# A nanobody on the helices of a bacterial sigma factor

The starting design was a nanobody that sat across a helical surface of a bacterial RNA polymerase sigma factor, touching it with CDR1, CDR2, CDR3 and a little framework. All structures and binding outcomes here were computed predictions, and none was measured experimentally.

Target: MSKGHEKEKGNLNPDNTRQYDADSFNRLVLENQEKIYSLFRRMVASHDEADDLTQETFIKVYKNLSKFRRESAPFTWIYRIAVNTGINYLRRQKARQYIGLDSANLKSGDDVNHNSELTNRLLQKALKKISPKQQMVIILRSYQGLPFKEVANIMESTENAAKVNFSHALKSLKRVLENMGASYESM

Starting binder: QVQLQESGGGLVQAGGSLRLSCAASERISSFKAMGWFRQAPGREREFLAQITSKGDITYYAESVKDRTTISRDNAKNTVYLEMNNLNADDTGIYFCAAGKRRFSTKPDAYAYWGQGTQVTVSS

In silico complex, binder last:
Amino acid sequence: MSKGHEKEKGNLNPDNTRQYDADSFNRLVLENQEKIYSLFRRMVASHDEADDLTQETFIKVYKNLSKFRRESAPFTWIYRIAVNTGINYLRRQKARQYIGLDSANLKSGDDVNHNSELTNRLLQKALKKISPKQQMVIILRSYQGLPFKEVANIMESTENAAKVNFSHALKSLKRVLENMGASYESM
Amino acid sequence: QVQLQESGGGLVQAGGSLRLSCAASERISSFKAMGWFRQAPGREREFLAQITSKGDITYYAESVKDRTTISRDNAKNTVYLEMNNLNADDTGIYFCAAGKRRFSTKPDAYAYWGQGTQVTVSS
Repeated sequence: MSKGHEKEKGNLNPDNTRQYDADSFNRLVLENQEKIYSLFRRMVASHDEADDLTQETFIKVYKNLSKFRRESAPFTWIYRIAVNTGINYLRRQKARQYIGLDSANLKSGDDVNHNSELTNRLLQKALKKISPKQQMVIILRSYQGLPFKEVANIMESTENAAKVNFSHALKSLKRVLENMGASYESM
Repeated sequence: QVQLQESGGGLVQAGGSLRLSCAASERISSFKAMGWFRQAPGREREFLAQITSKGDITYYAESVKDRTTISRDNAKNTVYLEMNNLNADDTGIYFCAAGKRRFSTKPDAYAYWGQGTQVTVSS
């Protein structure tokens, strides 16, 4: 009998299950939407792309609220949906670039990004050159500030694997940044 | 240019209900989201509710969620706010806004604003 906590949480009765689901969704959006949007903004080029991915994530959360009520870690669950949504999007983008369907997905002439300093623009460009999973590990750990235990739960790995993957992702990012700096100076 | 016009404000008795409308000059389905805010005297604009253009997903500020409903009618190009069980703290100017970004409670996520409509709750 794992219901020792049920009476303490008995402020909601079974007849209010639909209202509880709506309250739960409202709270999840308010607590997480900026974090989820910020995660996608570091993965994609435009506000519209990040907004669309954010909406897709919360639509999926809404459709699966009954599963949410059974989760002991709702934060991890939302982030798994967001991570999978973002990785799948990036993989589709690379496939389209490979076959030339979206060659206009270029960074052509918009290098004067006005929302960041030059260093931030270089970092964002460098992030896009490493694998989607490496991007995600860096974003979750370095930009979102999540502990490795949480990163591992979100990425469905062990804590030790998350630490190793983060270390490898940082080395890859550093190498990309160095190549960008050396290439820039040789001009 | 997008124009938003609120109506339905005025004097309301404590315990009563508020029903506001917001007519848009363009199709409201073309925006990312529509929201309602309010501003009490001497305070900053406070988020109340948003409805998204896709999926008709609604969400509300915690302070008002139990007594507030946002809805829309695309055929009339109109967004509605209903709020029940009003009290003096609900007095203020109520604004309709059209959003550039879904799922945000911050005013800077909204590109277009109505002029606002005064609601006064009497005791």

Numbering runs sequentially along each chain, with no antibody scheme. The binder's Lys32 and Arg102 faced an acidic patch formed by target Asp48, Asp51 and Asp52, while its Arg101 paired with target Glu34. Alongside, binder Ile57, Tyr59 and Phe103 covered a hydrophobic stretch comprising target Phe25, Val29, Leu30, Phe58 and Ile59.

## CDR1 and the CDR3 segment facing target Gln33

Round 1 put leucine in place of the binder's Ser104, and predicted binding went down. The serine had only grazed target Gln33 and Glu34, and with leucine the binder could not be placed reliably. A bulky, greasy side chain probably suited these polar neighbours poorly. Ser104 stayed.

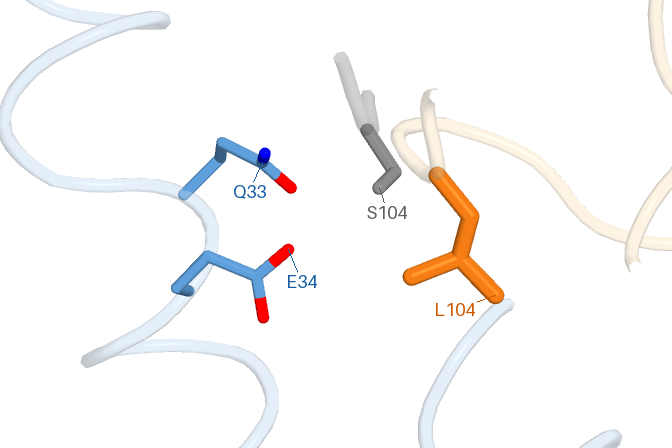
Leucine in place of Ser104 near target Gln33 and Glu34, with the old side chain gray, the new one orange and target residues blue. Dashes in these pictures mark polar contacts in a single prediction; only those that persist from model to model count as bonds in the text.

Round 2 tried arginine in place of Lys32 in CDR1. Predicted affinity was raised, and this became the running best. The lysine had formed salt bridges with target Asp48, Asp51 and Asp52; the arginine bridged to Asp51 and Asp52 and also lay against Asp51. Its broad guanidinium group may have fitted the patch more snugly while keeping the charge.

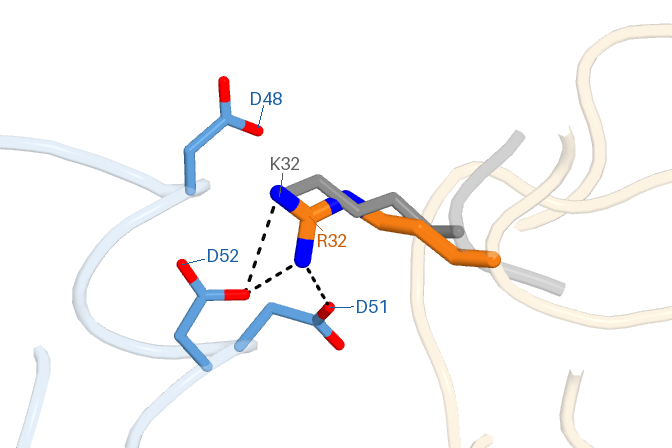
Arginine in place of Lys32, with target Asp48, Asp51 and Asp52.

In round 3, with asparagine in place of Ser30 and serine in place of Asp108, the binder's predicted affinity was roughly maintained. Neither position touched the target consistently before or after, which likely explains the indifference. Neither mutation was kept.

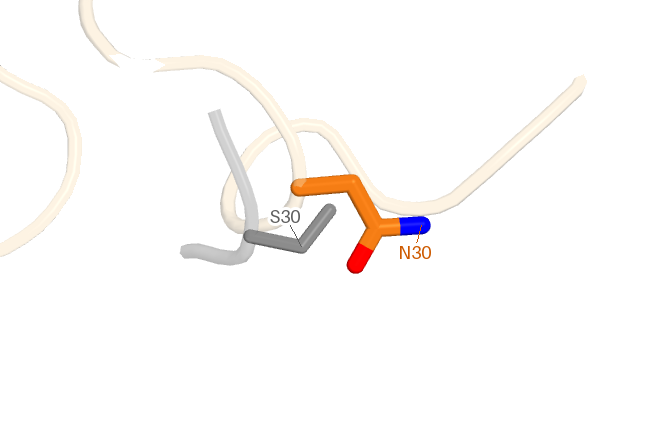
Asparagine in place of Ser30, with no target residue near enough to draw.

When round 4 put methionine in place of binder Ser104, modelled binding fell sharply. Serine's light touch on target Gln33 and Glu34 gave way to an uncertain placement of the binder. Together with the leucine result, this suggested little tolerance for larger hydrophobic groups, even flexible ones, and serine remained.

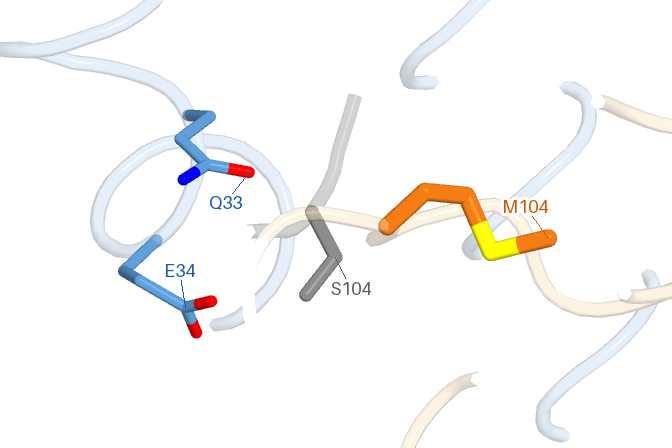
Methionine in place of Ser104, overlaid on the earlier pose, with target Gln33 and Glu34.

Round 5 brought serine in place of binder Thr105, and computed affinity rose above that of the running best. Threonine had merely brushed target Leu30 and Gln33, whereas serine hydrogen-bonded to Gln33 through both backbone and side chain. Shedding the methyl group may have let the loop settle into bonding geometry. Ser105 was carried forward with Arg32.

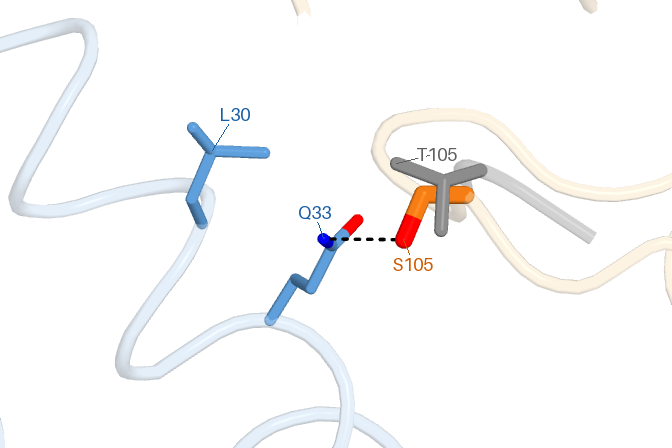
Serine in place of Thr105, with target Leu30 and Gln33.

## The arginines opposite the acidic surface

The round 6 variant had isoleucine in place of binder Arg102, and its predicted affinity decreased greatly. The arginine had made salt bridges to target Asp51 and Asp52 and a backbone hydrogen bond to Asp51, while resting on and hydrogen-bonding to Gln55. Isoleucine's side chain offers neither charge nor hydrogen bonds, plausibly why no dependable complex emerged. Arg102 stayed.

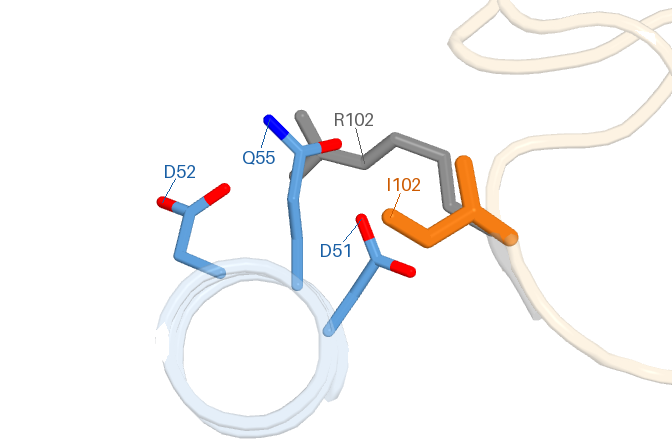
Isoleucine in place of Arg102, overlaid on the earlier pose, with target Asp51, Asp52 and Gln55.

Round 7 gave the binder glutamate in place of Arg101 and alanine in place of Ser105, and predicted binding went far down. Arg101 had paired with target Glu34 and leaned on Tyr37 and His47, while Ser105 had bonded to target Gln33. The variant had no clear placement and was dropped. Charge repulsion and the missing hydroxyl could both have contributed.

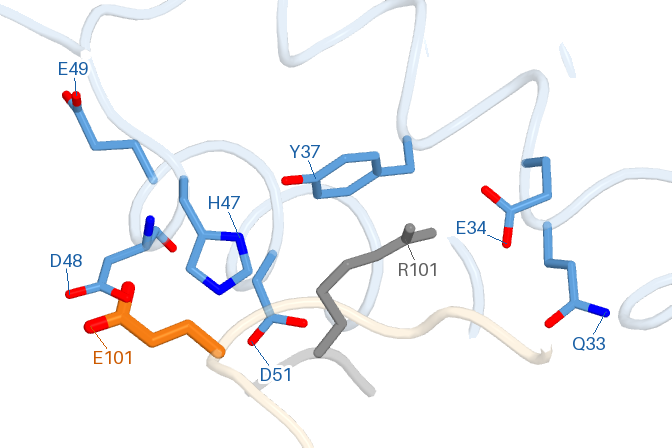
Glutamate in place of Arg101, overlaid on the earlier pose, with target residues including Glu34, Tyr37 and His47.

Round 8 tested serine in place of binder Arg101 alone. Expected affinity was much lower than the running best's, again with no trustworthy pose. Losing the arginine was thus enough without any charge reversal, probably because serine could replace neither the bridge to target Glu34 nor the packing on Tyr37. Arg101 was retained.

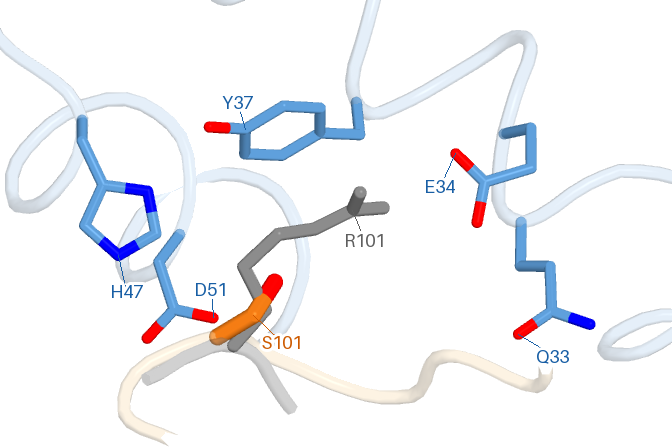
Serine in place of Arg101, overlaid on the earlier pose, with target Gln33, Glu34, Tyr37, His47 and Asp51.

With histidine in place of Arg32 in round 9, the binder's computed affinity decreased steeply. In the running best, Arg32 now bridged to target Asp48, Asp51 and Asp52 and lay against Asp48 and Asp51. Histidine is shorter and mostly neutral, which may be why the variant found no convincing position. It was discarded.

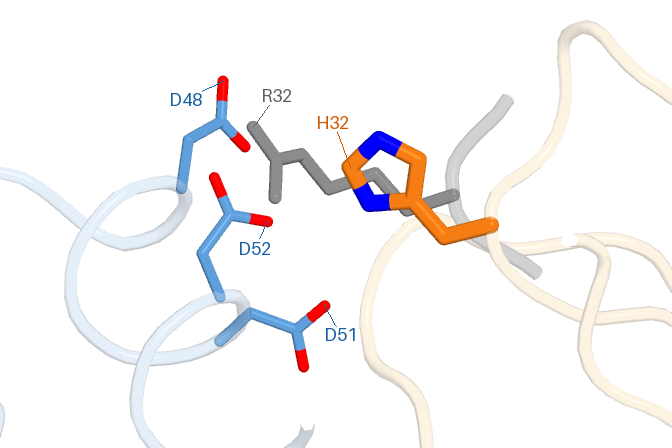
Histidine in place of Arg32, with target Asp48, Asp51 and Asp52.

## The hydrophobic patch and its polar flanks

Round 10 put asparagine in place of binder Phe103, and modelled binding dropped a long way. The ring had nestled among target Phe25, Val29, Gln55 and Phe58; without it the pose was unresolved. A small polar amide presumably could not cover this largely nonpolar surface, and Phe103 stayed.

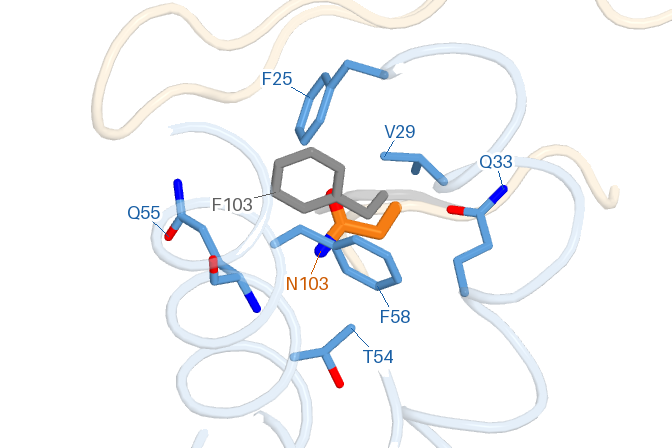
Asparagine in place of Phe103, with target residues including Phe25, Val29, Gln55 and Phe58.

Round 11 combined valine in place of Ser105 with serine in place of Lys106, both in CDR3. Predicted affinity was lowered. Valine lost the hydrogen bonds to target Gln33, only skimming it and Leu30, and Ser106 gave up the lysine's packing against target Glu34. Either loss might have been responsible, and neither mutation was kept.

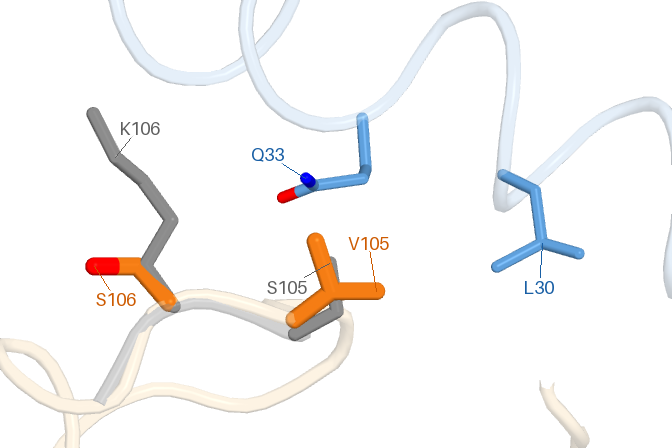
Valine in place of Ser105 and serine in place of Lys106, with the old binder overlaid on the new pose beside target Leu30 and Gln33.

The round 12 variant carried leucine in place of binder Phe103, and its expected affinity decreased greatly. Where the ring had met target Phe25, Val29, Gln55 and Phe58, leucine yielded no reliable arrangement and was rejected. Hydrophobicity alone seemed insufficient, pointing to the ring's size and flat shape.

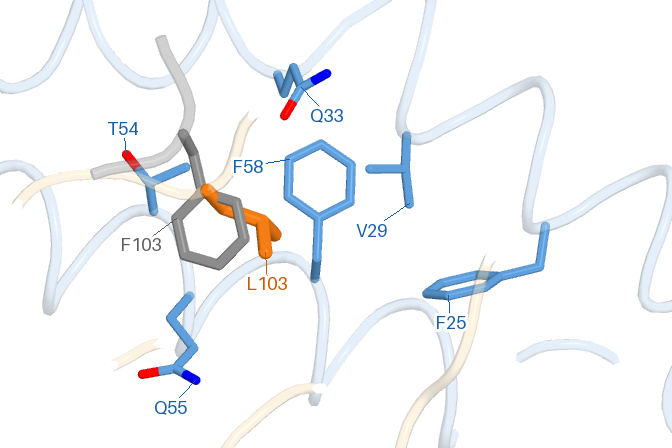
Leucine in place of Phe103, with target residues including Phe25, Val29, Gln55 and Phe58.

When round 13 put asparagine in place of binder Arg32, predicted binding went down. The salt bridges to the target's aspartates vanished, leaving a faint contact with Asp51. Elsewhere, binder Ser105 lost its bonds to target Gln33 and binder Glu62 left target Leu30, while binder Lys65 and Phe103 gained packing on target Asp23 and Gln33, respectively. Like histidine, asparagine argued for a long, positive side chain here, and Arg32 remained.

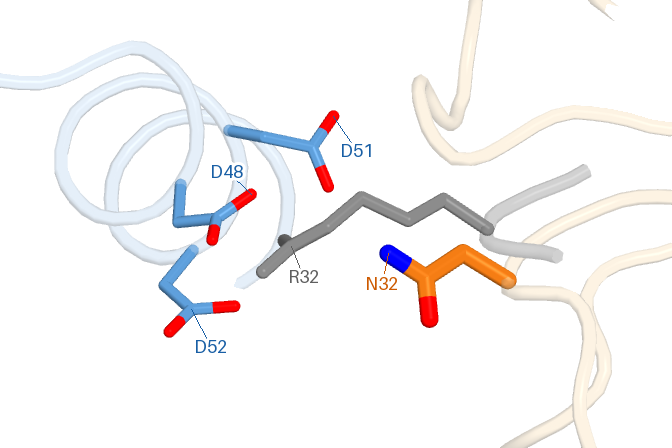
Asparagine in place of Arg32, with target Asp48, Asp51 and Asp52.

Round 14 tried glutamine in place of binder Ser105. Relative to the running best, modelled affinity was lowered. The hydrogen bonds to target Gln33 disappeared, and glutamine just grazed target Leu30. Although polar, it was probably too long to bond from the same spot, and serine stayed.

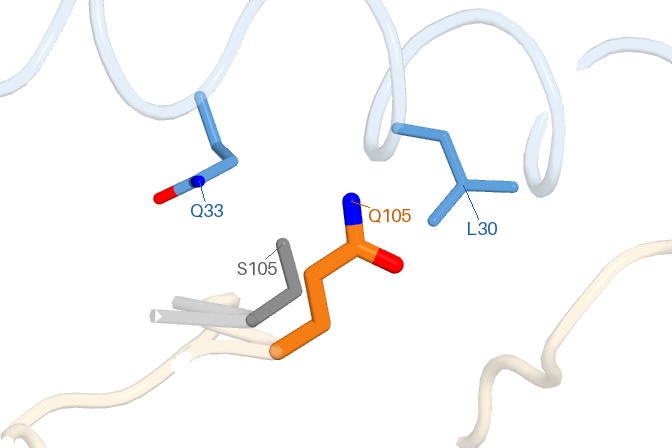
Glutamine in place of Ser105, with target Leu30 and Gln33.

## The loops around target Gln55

In round 15, with valine in place of Thr52 and glutamate in place of Pro107, the binder's predicted affinity increased. Neither original residue had a lasting target contact; afterwards Val52 lightly touched target Gln55, and Glu107 still had none. In CDR2, however, Lys54 now rested on target Gln55 and Ile59, and Ile57 reached target Tyr62, while binder Lys100 and Arg101 let go of target His47. The binder may have shifted to seat CDR2 more closely, though neither mutation could be credited alone. Both were carried forward.

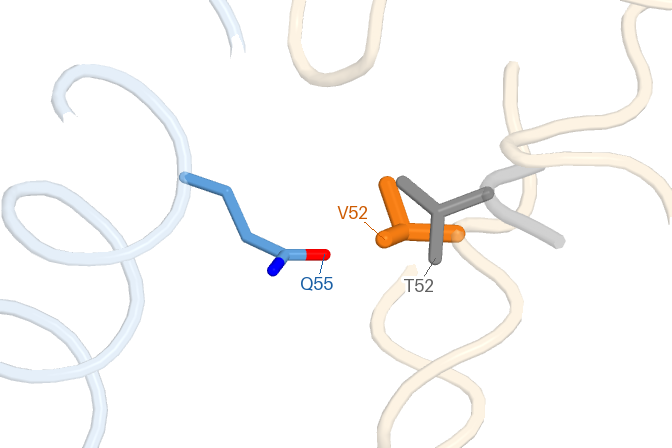
Valine in place of Thr52, with target Gln55.

Round 16 gave the binder lysine in place of Arg32 and methionine in place of Phe103, and computed binding went down. Lysine kept the salt bridges to target Asp48 and Asp51. Methionine still met target Val29, Gln55 and Phe58, but lost Phe25 and a backbone hydrogen bond to Gln33. The recent CDR2 contacts also disappeared, and binder Lys65 approached the like-charged target Arg27, although binder Ile57 and Ser104 gained contacts with target Ile59 and Gln33, respectively. Earlier rounds suggested that both mutations could have cost something, and neither was kept.

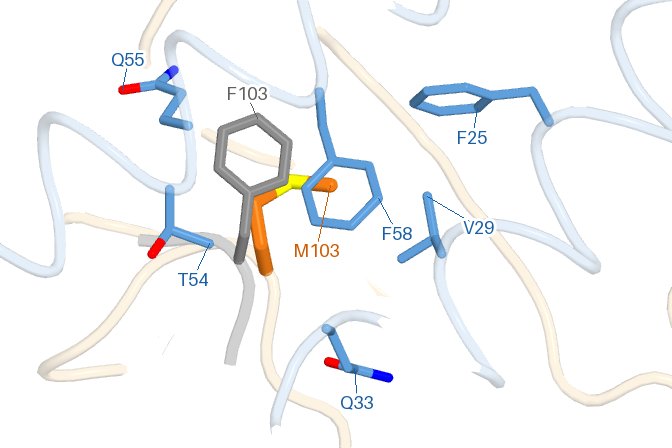
Methionine in place of Phe103, with target residues including Phe25, Val29, Gln55 and Phe58.

## The whole interface

The best design came from round 15, with arginine in place of Lys32, valine in place of Thr52, serine in place of Thr105 and glutamate in place of Pro107. Its predicted binding was far better than the start's, though its interface was modelled with only moderate confidence.

Final binder: QVQLQESGGGLVQAGGSLRLSCAASERISSFRAMGWFRQAPGREREFLAQIVSKGDITYYAESVKDRTTISRDNAKNTVYLEMNNLNADDTGIYFCAAGKRRFSSKEDAYAYWGQGTQVTVSS

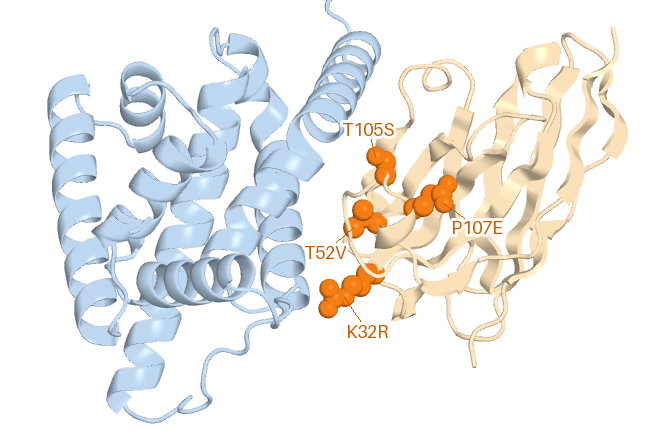
The whole final complex, with the target pale blue, the binder pale orange and side chains that differ from the start as orange spheres.

The predictions favored a binder that met the target's acidic residues with arginines at positions 32, 101 and 102, and its hydrophobic patch with phenylalanine at 103, supported by CDR2 packing. Near target Gln33 and Glu34 they favored small, polar serines at binder positions 104 and 105, while Val52 and Glu107 had support only as a pair. They argued against removing the arginines' charge, exchanging the ring at 103 for a polar or aliphatic side chain, and adding bulk at 104 or 105.